The target is a MSMEG_0570 family protein from an unclassified Picosynechococcus, possibly a single domain of it: MPAVTFDIVWPDGSQDQFYSPSTVVHDYFQAGQYYGLTDFVHRSQTALTLASKRVEQRYGRPCSLALKQLQYIEQKANKFTDQPKAQVRILADDTEFD

The starting binder is a nanobody, numbered sequentially along its chain: QVQLVESGGGVVQPGRSLRLSCAASGSIDIIQIMGWYRQAPGKQRELVASIPTRLRLTNYADSVKGRFTISRDNSKNTMYLQMNSLKPEDTAVYYCYAAQLIGPKGPYLDYYKYWGQGTQVTVSS

Folding the sequences together gives this model.
């Protein structure tokens, strides 16, 4: 099951690497796109939970890395909830997603 | 597979307060938003307040801003609506709801909503 990575830019300009153990994330995010803060979190929750479930179905246990990343995303997003127009950007780069 | 149980409604005089509660059970890990709608007699159901389950970004209808406060108790899977300075126009059946993101349809999000049975709030002399 191919893993997917891409970079994201938070509202303060900081960058993080988004990791998914499954290509299901391609259904939820498009390279180069901006997402509102709440929208980004809802997509992340759904995509990473589905990705972890696919790992569990194949290997017998959930993906702890994906679930820890989701917790991090939720915690960091809460730093920006006082900014009503806050957005997260998915970077458009030459790296293909697997 | 998500059950919502409201409580706290009643009859109060104008200017008084009530606190509504909504306890969630079942497959609650999939819920991303909770909130309240209300429906007055002869009117359409309207959003009152909403709160994402893991964010502090609350949303309120203009008619209740500054008077109502939505909150969650993480340990009890329970949502509250504190309703202060109640007015006769707040009289309605209040419904708890919970929303699950069920997928994108292209650029849009598609949510499934679970509903409580409603609790009556009556504000009159």
């Amino acid at each position: 099951m191919p893993a997917v990575t891409f970079d994201i830019v938070w509202p303060d300009g900081s960058q993080d690497q988004f990791y998914s153990p499954s290509t299901v994330v391609h259904d939820y995010f498009q390279a180069g796109q901006y997402y509102g803060l709440t929208d980004f979190v809802h997509r992340s929750q759904t995509a990473l939970t589905l990705a972890s479930k696919r790992v569990e179905q194949r290997y017998g246990r959930p993906c702890s890395l994906a679930l820890k990343q989701l917790q991090y995303i939720e915690q960091k997003a809460n730093k920006f909830t006082d900014q009503p127009k806050a957005q997260v950007r998915i970077l458009a780069d030459d790296t293909e997603f697997d | 597979q998500v059950q919502l149980v409201e409580s706290g409604g009643g009859v109060v005089q104008p200017g008084r307060s009530l606190r509504l509660s909504c306890a969630a059970s079942g497959s609650i890990d999939i819920i991303q938003i909770m909130g309240w709608y209300r429906q007055a007699p002869g009117k359409q159901r309207e959003l009152v307040a909403s709160i994402p389950t893991r964010l502090r970004l609350t949303n309120y209808a203009d008619s209740v801003k500054g008077r109502f406060t939505i909150s969650r108790d993480n340990s009890k899977n329970t949502m509250y609506l504190q309703m202060n300075s109640l007015k006769p126009e707040d009289t309605a059946v209040y419904y708890c709801y919970a929303a699950q993101l069920i997928g994108p349809k292209g650029p849009y999000l598609d949510y499934y909503k679970y509903w409580g049975q409603g609790t009556q709030v009556t504000v009159s002399s």

The site is mostly helical, and all three binding loops of the nanobody reach it. CDR1 meets the target's His42 and Thr46. CDR2 lies against Thr38, Val41 and a stretch from Glu74 to Thr81, while CDR3 touches Tyr28, His42 and Arg43.

All structures and outcomes here are computed, and none has been checked by experiment. Each mutant is built on the incumbent, the best design so far, and compared with it. Its mutations, always in the binder, are carried forward only if it becomes the new incumbent.

## Mutant 1: R54K

Arg54 in CDR2 packs against the target's Glu74 and forms a salt bridge with it, while its backbone hydrogen-bonds to Asn78. Lysine in its place is predicted to diminish binding sharply. The mutant has no reliable docked position. Since the charge is preserved, arginine's reach and broad guanidinium group probably matter too.

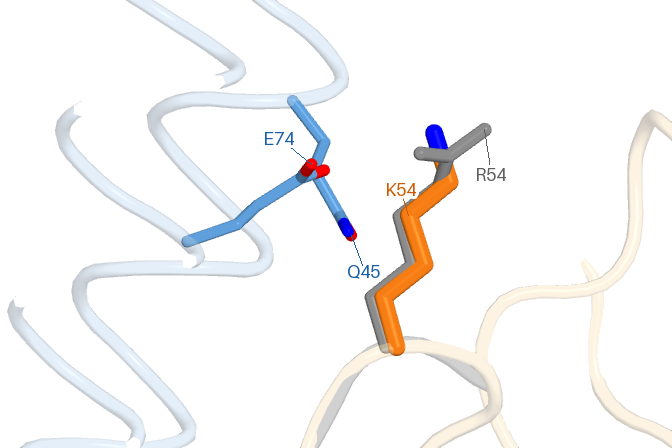
R54K near the target's Gln45 and Glu74, with the old side chain gray, the new one orange and target residues blue. These views use one predicted model apiece and draw its polar contacts as dashes; only those that persist from model to model count as bonds in the text.

## Mutant 2: Q32M

Gln32 in CDR1 rests on the target's His42 and hydrogen-bonds to that residue's backbone and to Thr46. The methionine mutant is expected to be a much weaker binder, and its placement is uncertain. Methionine is similar in size but lacks the amide, which suggests that filling the space is not enough.

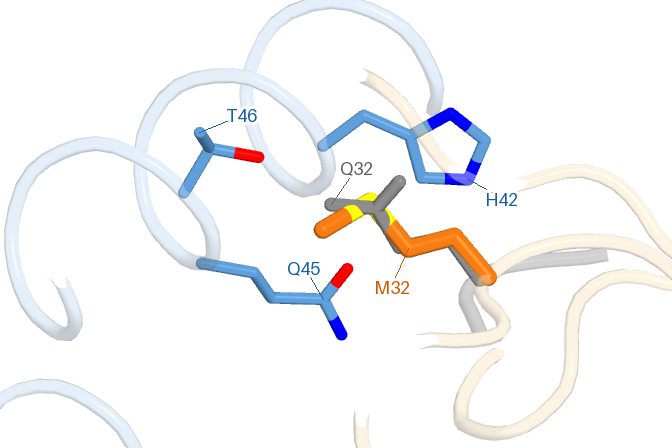
Q32M with the target's His42, Gln45 and Thr46.

## Mutant 3: Q32K

The same glutamine, with its bonds to the target's His42 and Thr46, now becomes lysine. This is predicted to be very harmful, and again no convincing complex emerges. An amide both donates and accepts hydrogen bonds, whereas lysine only donates and brings a charge that may be hard to accommodate.

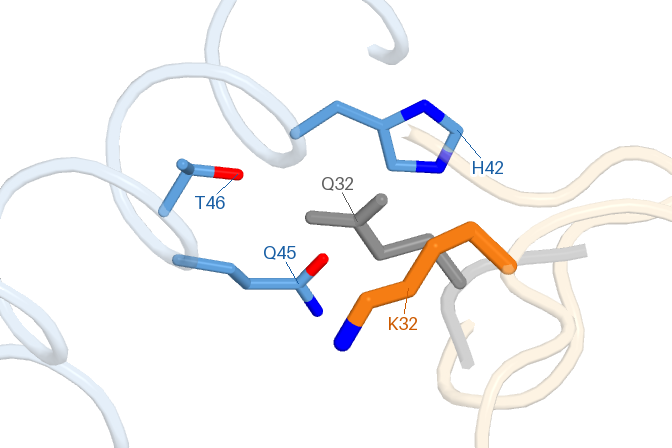
Q32K beside the target's His42, Gln45 and Thr46.

## Mutant 4: Q32N and R56K

Gln32 is shortened to asparagine. In CDR2, Arg56, which hydrogen-bonds with the target's Asn78 both through its own backbone and to that of Asn78, becomes lysine. The pair is predicted to boost binding greatly, and this mutant becomes the incumbent.

Asn32 keeps glutamine's contacts and adds a hydrogen bond to the target's Gln45. Lys56 retains the bond from its own backbone and packs against Asn78, but loses the bond to that residue's backbone. Elsewhere, the binder's Thr53 and the backbone of its Ile31 also bond to Gln45, and its Asp29 forms a salt bridge with the target's Lys53. A shorter amide may let CDR1 settle closer to the helix, although the two mutations' contributions cannot be separated.

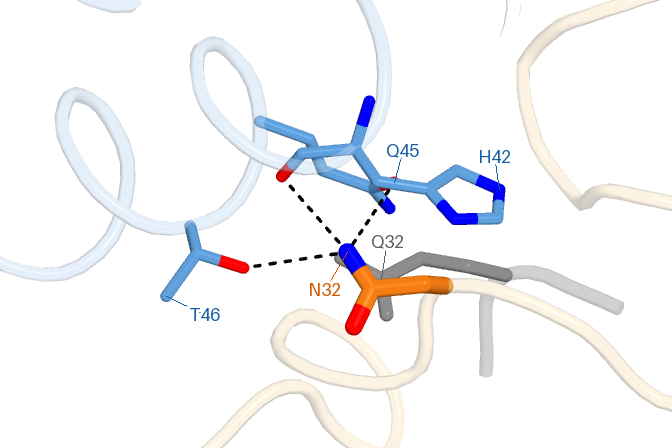
Q32N with the target's His42, Gln45 and Thr46.

## Mutant 5: P52M and K105T

Pro52 in CDR2 only grazes the target's His42. Lys105 in CDR3 lies against the target's Asp27 and Tyr28, sharing a backbone-to-backbone hydrogen bond with Asp27. With methionine and threonine in these places, a far weaker binder is expected. No dependable pose is found. Losing proline may loosen CDR2, or the short, branched threonine may fit poorly where lysine lay.

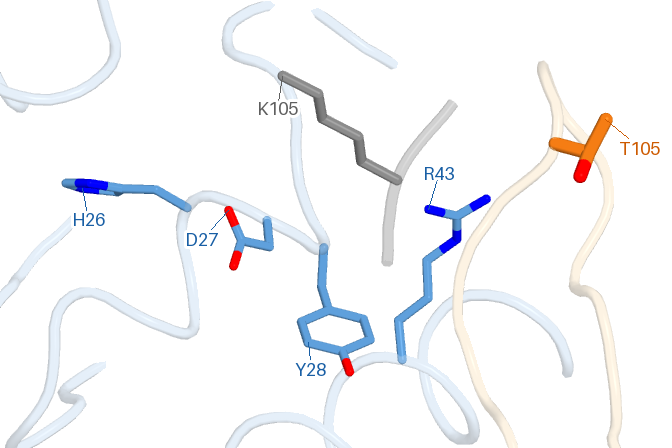
K105T laid onto the incumbent's pose, with the target's His26, Asp27, Tyr28 and Arg43.

## Mutant 6: R54S and P107S

In the incumbent, Arg54 packs against the target's Gln45 and Leu70 as well as pairing with Glu74. Pro107 in CDR3 just brushes the target's Arg43. Changing both to serine is predicted to be very harmful.

Ser54 still hydrogen-bonds to Glu74 and Asn78, but the salt bridge and the packing on Gln45 and Leu70 are gone. Ser107 makes no lasting contact, and the binder's Leu55 leaves the target's Leu37. Losing arginine is a plausible cause, though a more flexible CDR3 could contribute.

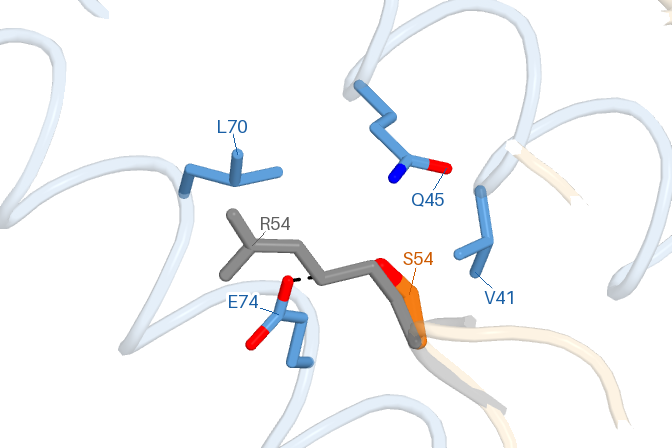
R54S among the target's Val41, Gln45, Leu70 and Glu74.

## Mutant 7: I31T and P52D

Ile31 in CDR1 bonds to the target's Gln45 through its backbone, and Pro52 sits at the edge of His42. Threonine and aspartate here are predicted to diminish binding severely, leaving no trustworthy pose. Threonine could make the same backbone bond, so the cause may lie in loop shape or in a poorly solvated aspartate.

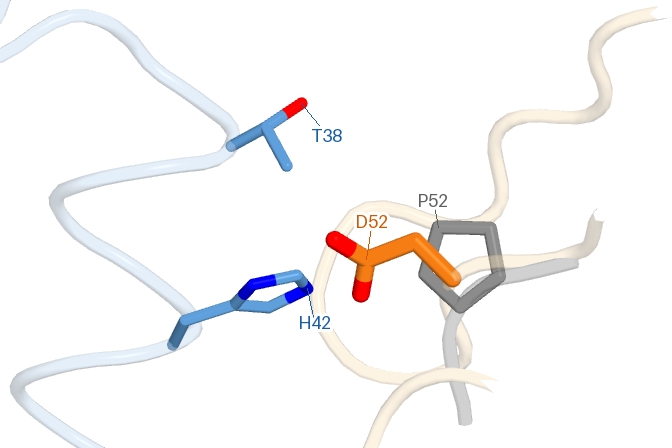
P52D laid onto the incumbent's pose, near the target's Thr38 and His42.

## Mutant 8: G103L

Gly103 in CDR3 makes only glancing contact with the target's Tyr28. The leucine mutant is expected to be a weaker binder. Leu103 packs against the target's Asp27 and Tyr28, and the binder's Tyr111 gains packing on His42, but Leu55 loses the target's Leu37. Added bulk on one side may slightly unseat the other.

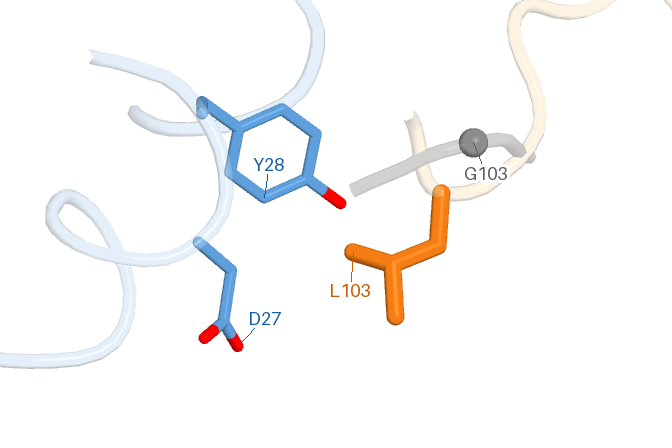
G103L with the target's Asp27 and Tyr28.

## Mutant 9: G103I

Isoleucine now replaces that glycine beside the target's Tyr28. It is predicted to be very harmful. Ile103 reaches Asp27 and Tyr28 as leucine does, but the network around the target's Gln45 frays. The binder's Ile31 loses its hydrogen bond, Arg54 loses its packing, and Thr53 bonds through its backbone instead. Branching next to the main chain may restrict the loop more than leucine does.

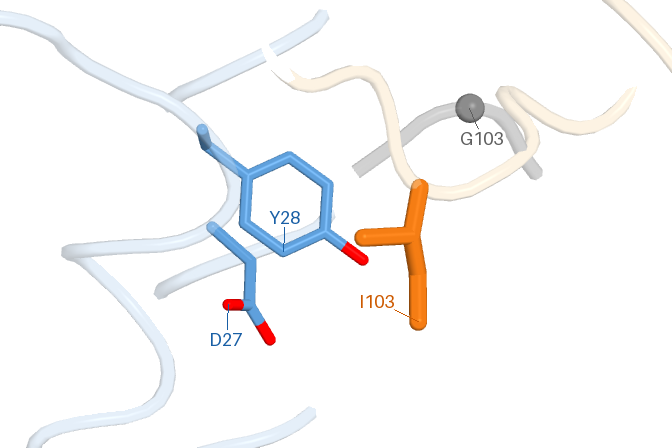
G103I with the target's Asp27 and Tyr28.

## Mutant 10: P104W and Y111I

Both positions are in CDR3, where Pro104 rests on the target's Tyr28 and Tyr111 hydrogen-bonds to His42. Tryptophan and isoleucine are predicted to diminish binding greatly. The mutant finds no clear seat on the target. Isoleucine cannot supply tyrosine's hydroxyl, and tryptophan replaces a compact, rigid residue with a bulky one, so either could be responsible.

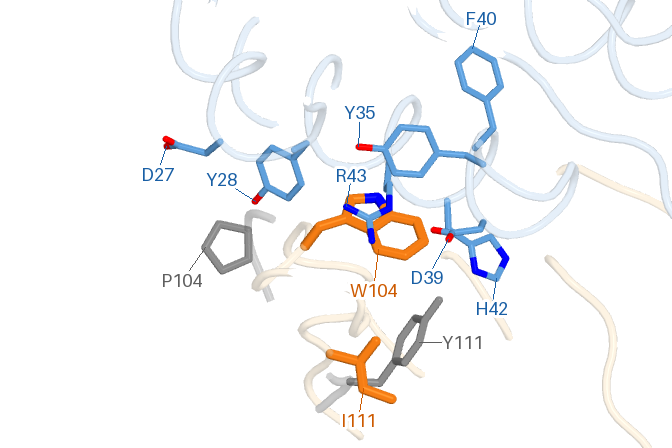
P104W and Y111I laid onto the incumbent's pose, with the target's Asp27, Tyr28, Tyr35, Asp39, Phe40, His42 and Arg43.

## Mutant 11: I30L

Ile30 in CDR1 is only loosely in touch with the target's Thr49 and Lys53. Its isomer leucine is predicted to be helpful, and the mutant takes over as incumbent.

Leu30 packs against the target's Thr46, Thr49, Leu50 and Lys53, which lie along one face of a helix. The binder's Leu109 also regains packing on Arg43. Leucine branches farther from the backbone, which probably lets it fit the patch formed by Leu50, the threonine methyl groups and the lysine's hydrocarbon stem.

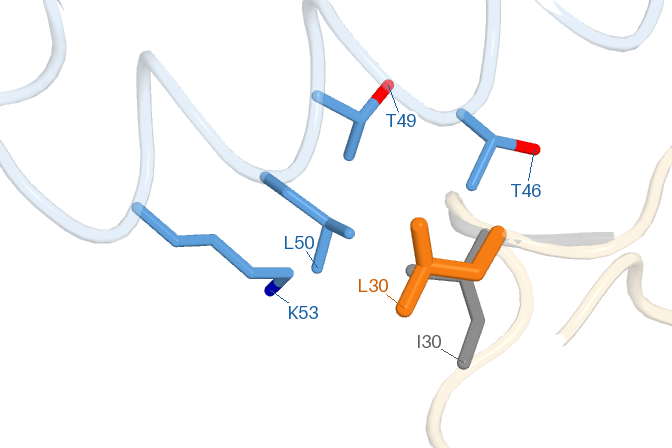
I30L with the target's Thr46, Thr49, Leu50 and Lys53.

## Mutant 12: P52G and R54Y

Pro52, at the fringe of the target's His42, becomes glycine, and Arg54, the partner of Glu74, becomes tyrosine. The result is expected to be a much weaker binder.

Tyr54 preserves the packing on the target's Gln45, Leu70 and Glu74 and the backbone bond to Asn78, but has no salt bridge. Gly52 makes no stable contact, while the binder's Tyr111 gains packing on His42. Packing alone seems not to replace arginine, although glycine may also destabilize the loop.

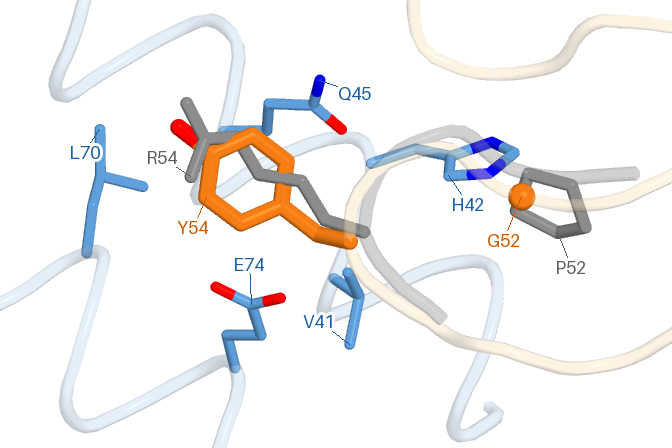
R54Y and P52G with the target's Val41, His42, Gln45, Leu70 and Glu74.

## Mutant 13: G103L

Gly103, still barely reaching the target's Tyr28, is changed to leucine in the incumbent that carries Leu30. This time the mutation is predicted to be harmless, with no gain either. Leu103 again packs against Asp27 and Tyr28, now without losses elsewhere. A better-anchored CDR1 may help the binder tolerate it.

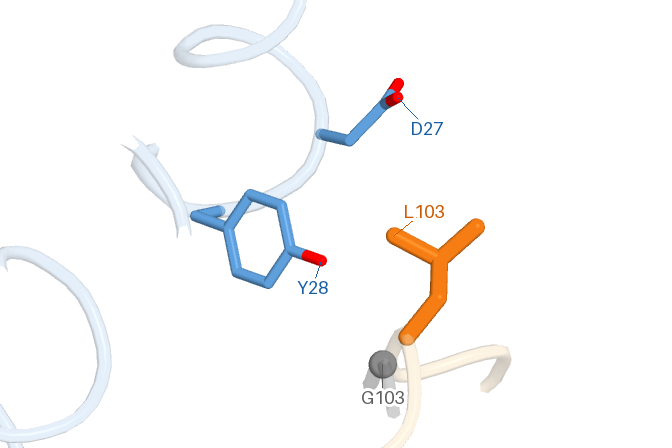
G103L in the Leu30 background, beside the target's Asp27 and Tyr28.

## Mutant 14: I33E

Ile33 in CDR1 packs against the target's His42. Glutamate is predicted to leave binding about the same. Glu33 hardly reaches the histidine, which suggests that this packing contributes little.

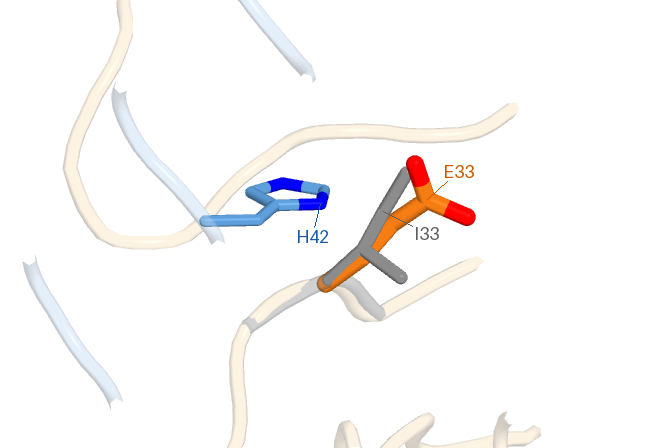
I33E next to the target's His42.

## Mutant 15: I33E and G103L

These mutations are now combined, replacing Ile33 on the target's His42 and Gly103 near Tyr28. The double mutant is expected to be neither stronger nor weaker than the incumbent. Each new residue makes the contacts it makes alone, so the two appear to act independently.

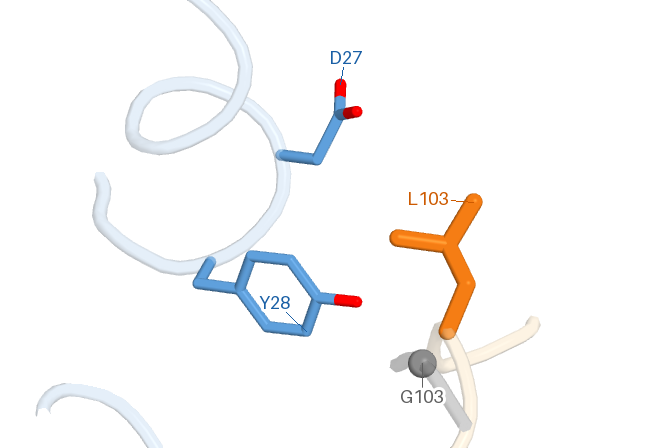
G103L in the double mutant, with the target's Asp27 and Tyr28.

## Mutant 16: L30P and L101A

Leu30 covers the target's helix from Thr46 to Lys53, and Leu101 in CDR3 packs against the target's Tyr28, Arg43 and Thr46. Proline and alanine are predicted to be very harmful, and no credible complex forms. Both shrink well-packed side chains, and proline may also distort CDR1.

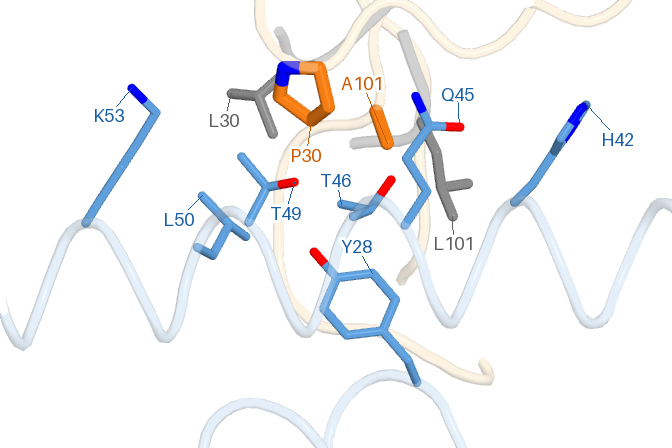
L30P and L101A laid onto the incumbent's pose, with the target's Tyr28, His42, Gln45, Thr46, Thr49, Leu50 and Lys53.

## Mutant 17: I33F and L57H

Ile33 lies on the target's His42, and Leu57 in CDR2 on the target's Thr81. Phenylalanine and histidine are predicted to diminish binding markedly.

Phe33 still touches His42, but His57 holds no steady contact and the whole binder shifts. Leu30 loses the target's Thr46, and Leu55 loses Leu37 and Asn78. The larger ring may push the binder aside, or losing Leu57 may release CDR2.

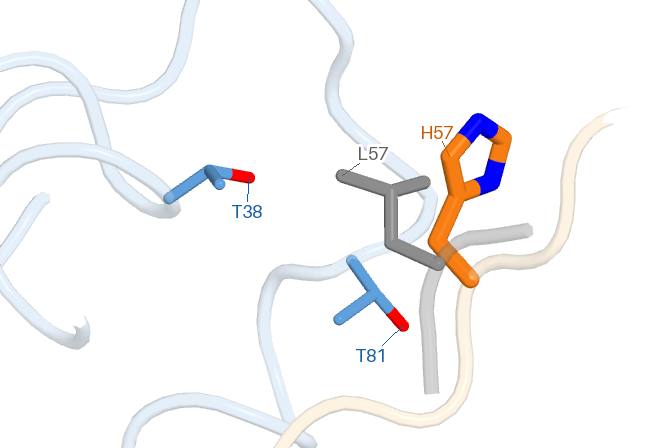
L57H near the target's Thr38 and Thr81.

## What the predictions favor

The best design is mutant 11, which carries I30L, Q32N and R56K and is expected to be a much stronger binder than the start, with a confidently modelled interface: QVQLVESGGGVVQPGRSLRLSCAASGSIDLINIMGWYRQAPGKQRELVASIPTRLKLTNYADSVKGRFTISRDNSKNTMYLQMNSLKPEDTAVYYCYAAQLIGPKGPYLDYYKYWGQGTQVTVSS

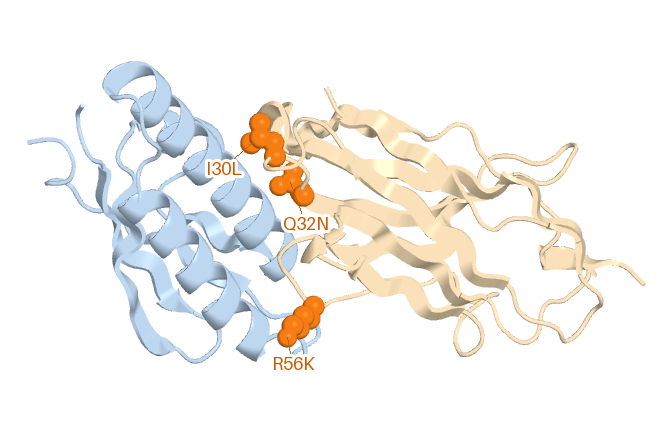
The final complex, with the target pale blue, the binder pale orange and side chains that differ from the start as orange spheres.

The predictions favor a polar center flanked by hydrophobic packing. At the center, binder position 32 suits an amide, with asparagine bonding to the target's His42, Gln45 and Thr46. The binder's Ile31, Thr53 and Tyr111 extend that network. On one side, leucine at position 30 fills the helical patch, and Asp29 pairs with the target's Lys53. On the other, position 54 favors arginine against Glu74, Lys56 meets Asn78, and Leu55 and Leu57 provide packing. In CDR3, Leu101 and Leu109 rest against the target's Arg43.

The clearest things to avoid are methionine or lysine at position 32, lysine at 54 and isoleucine at 103. Leucine at 103 is neutral at best, and glutamate at 33 is tolerated without benefit. Replacing the loop prolines or shrinking the packed leucines also looks risky, although those mutations appear only in pairs.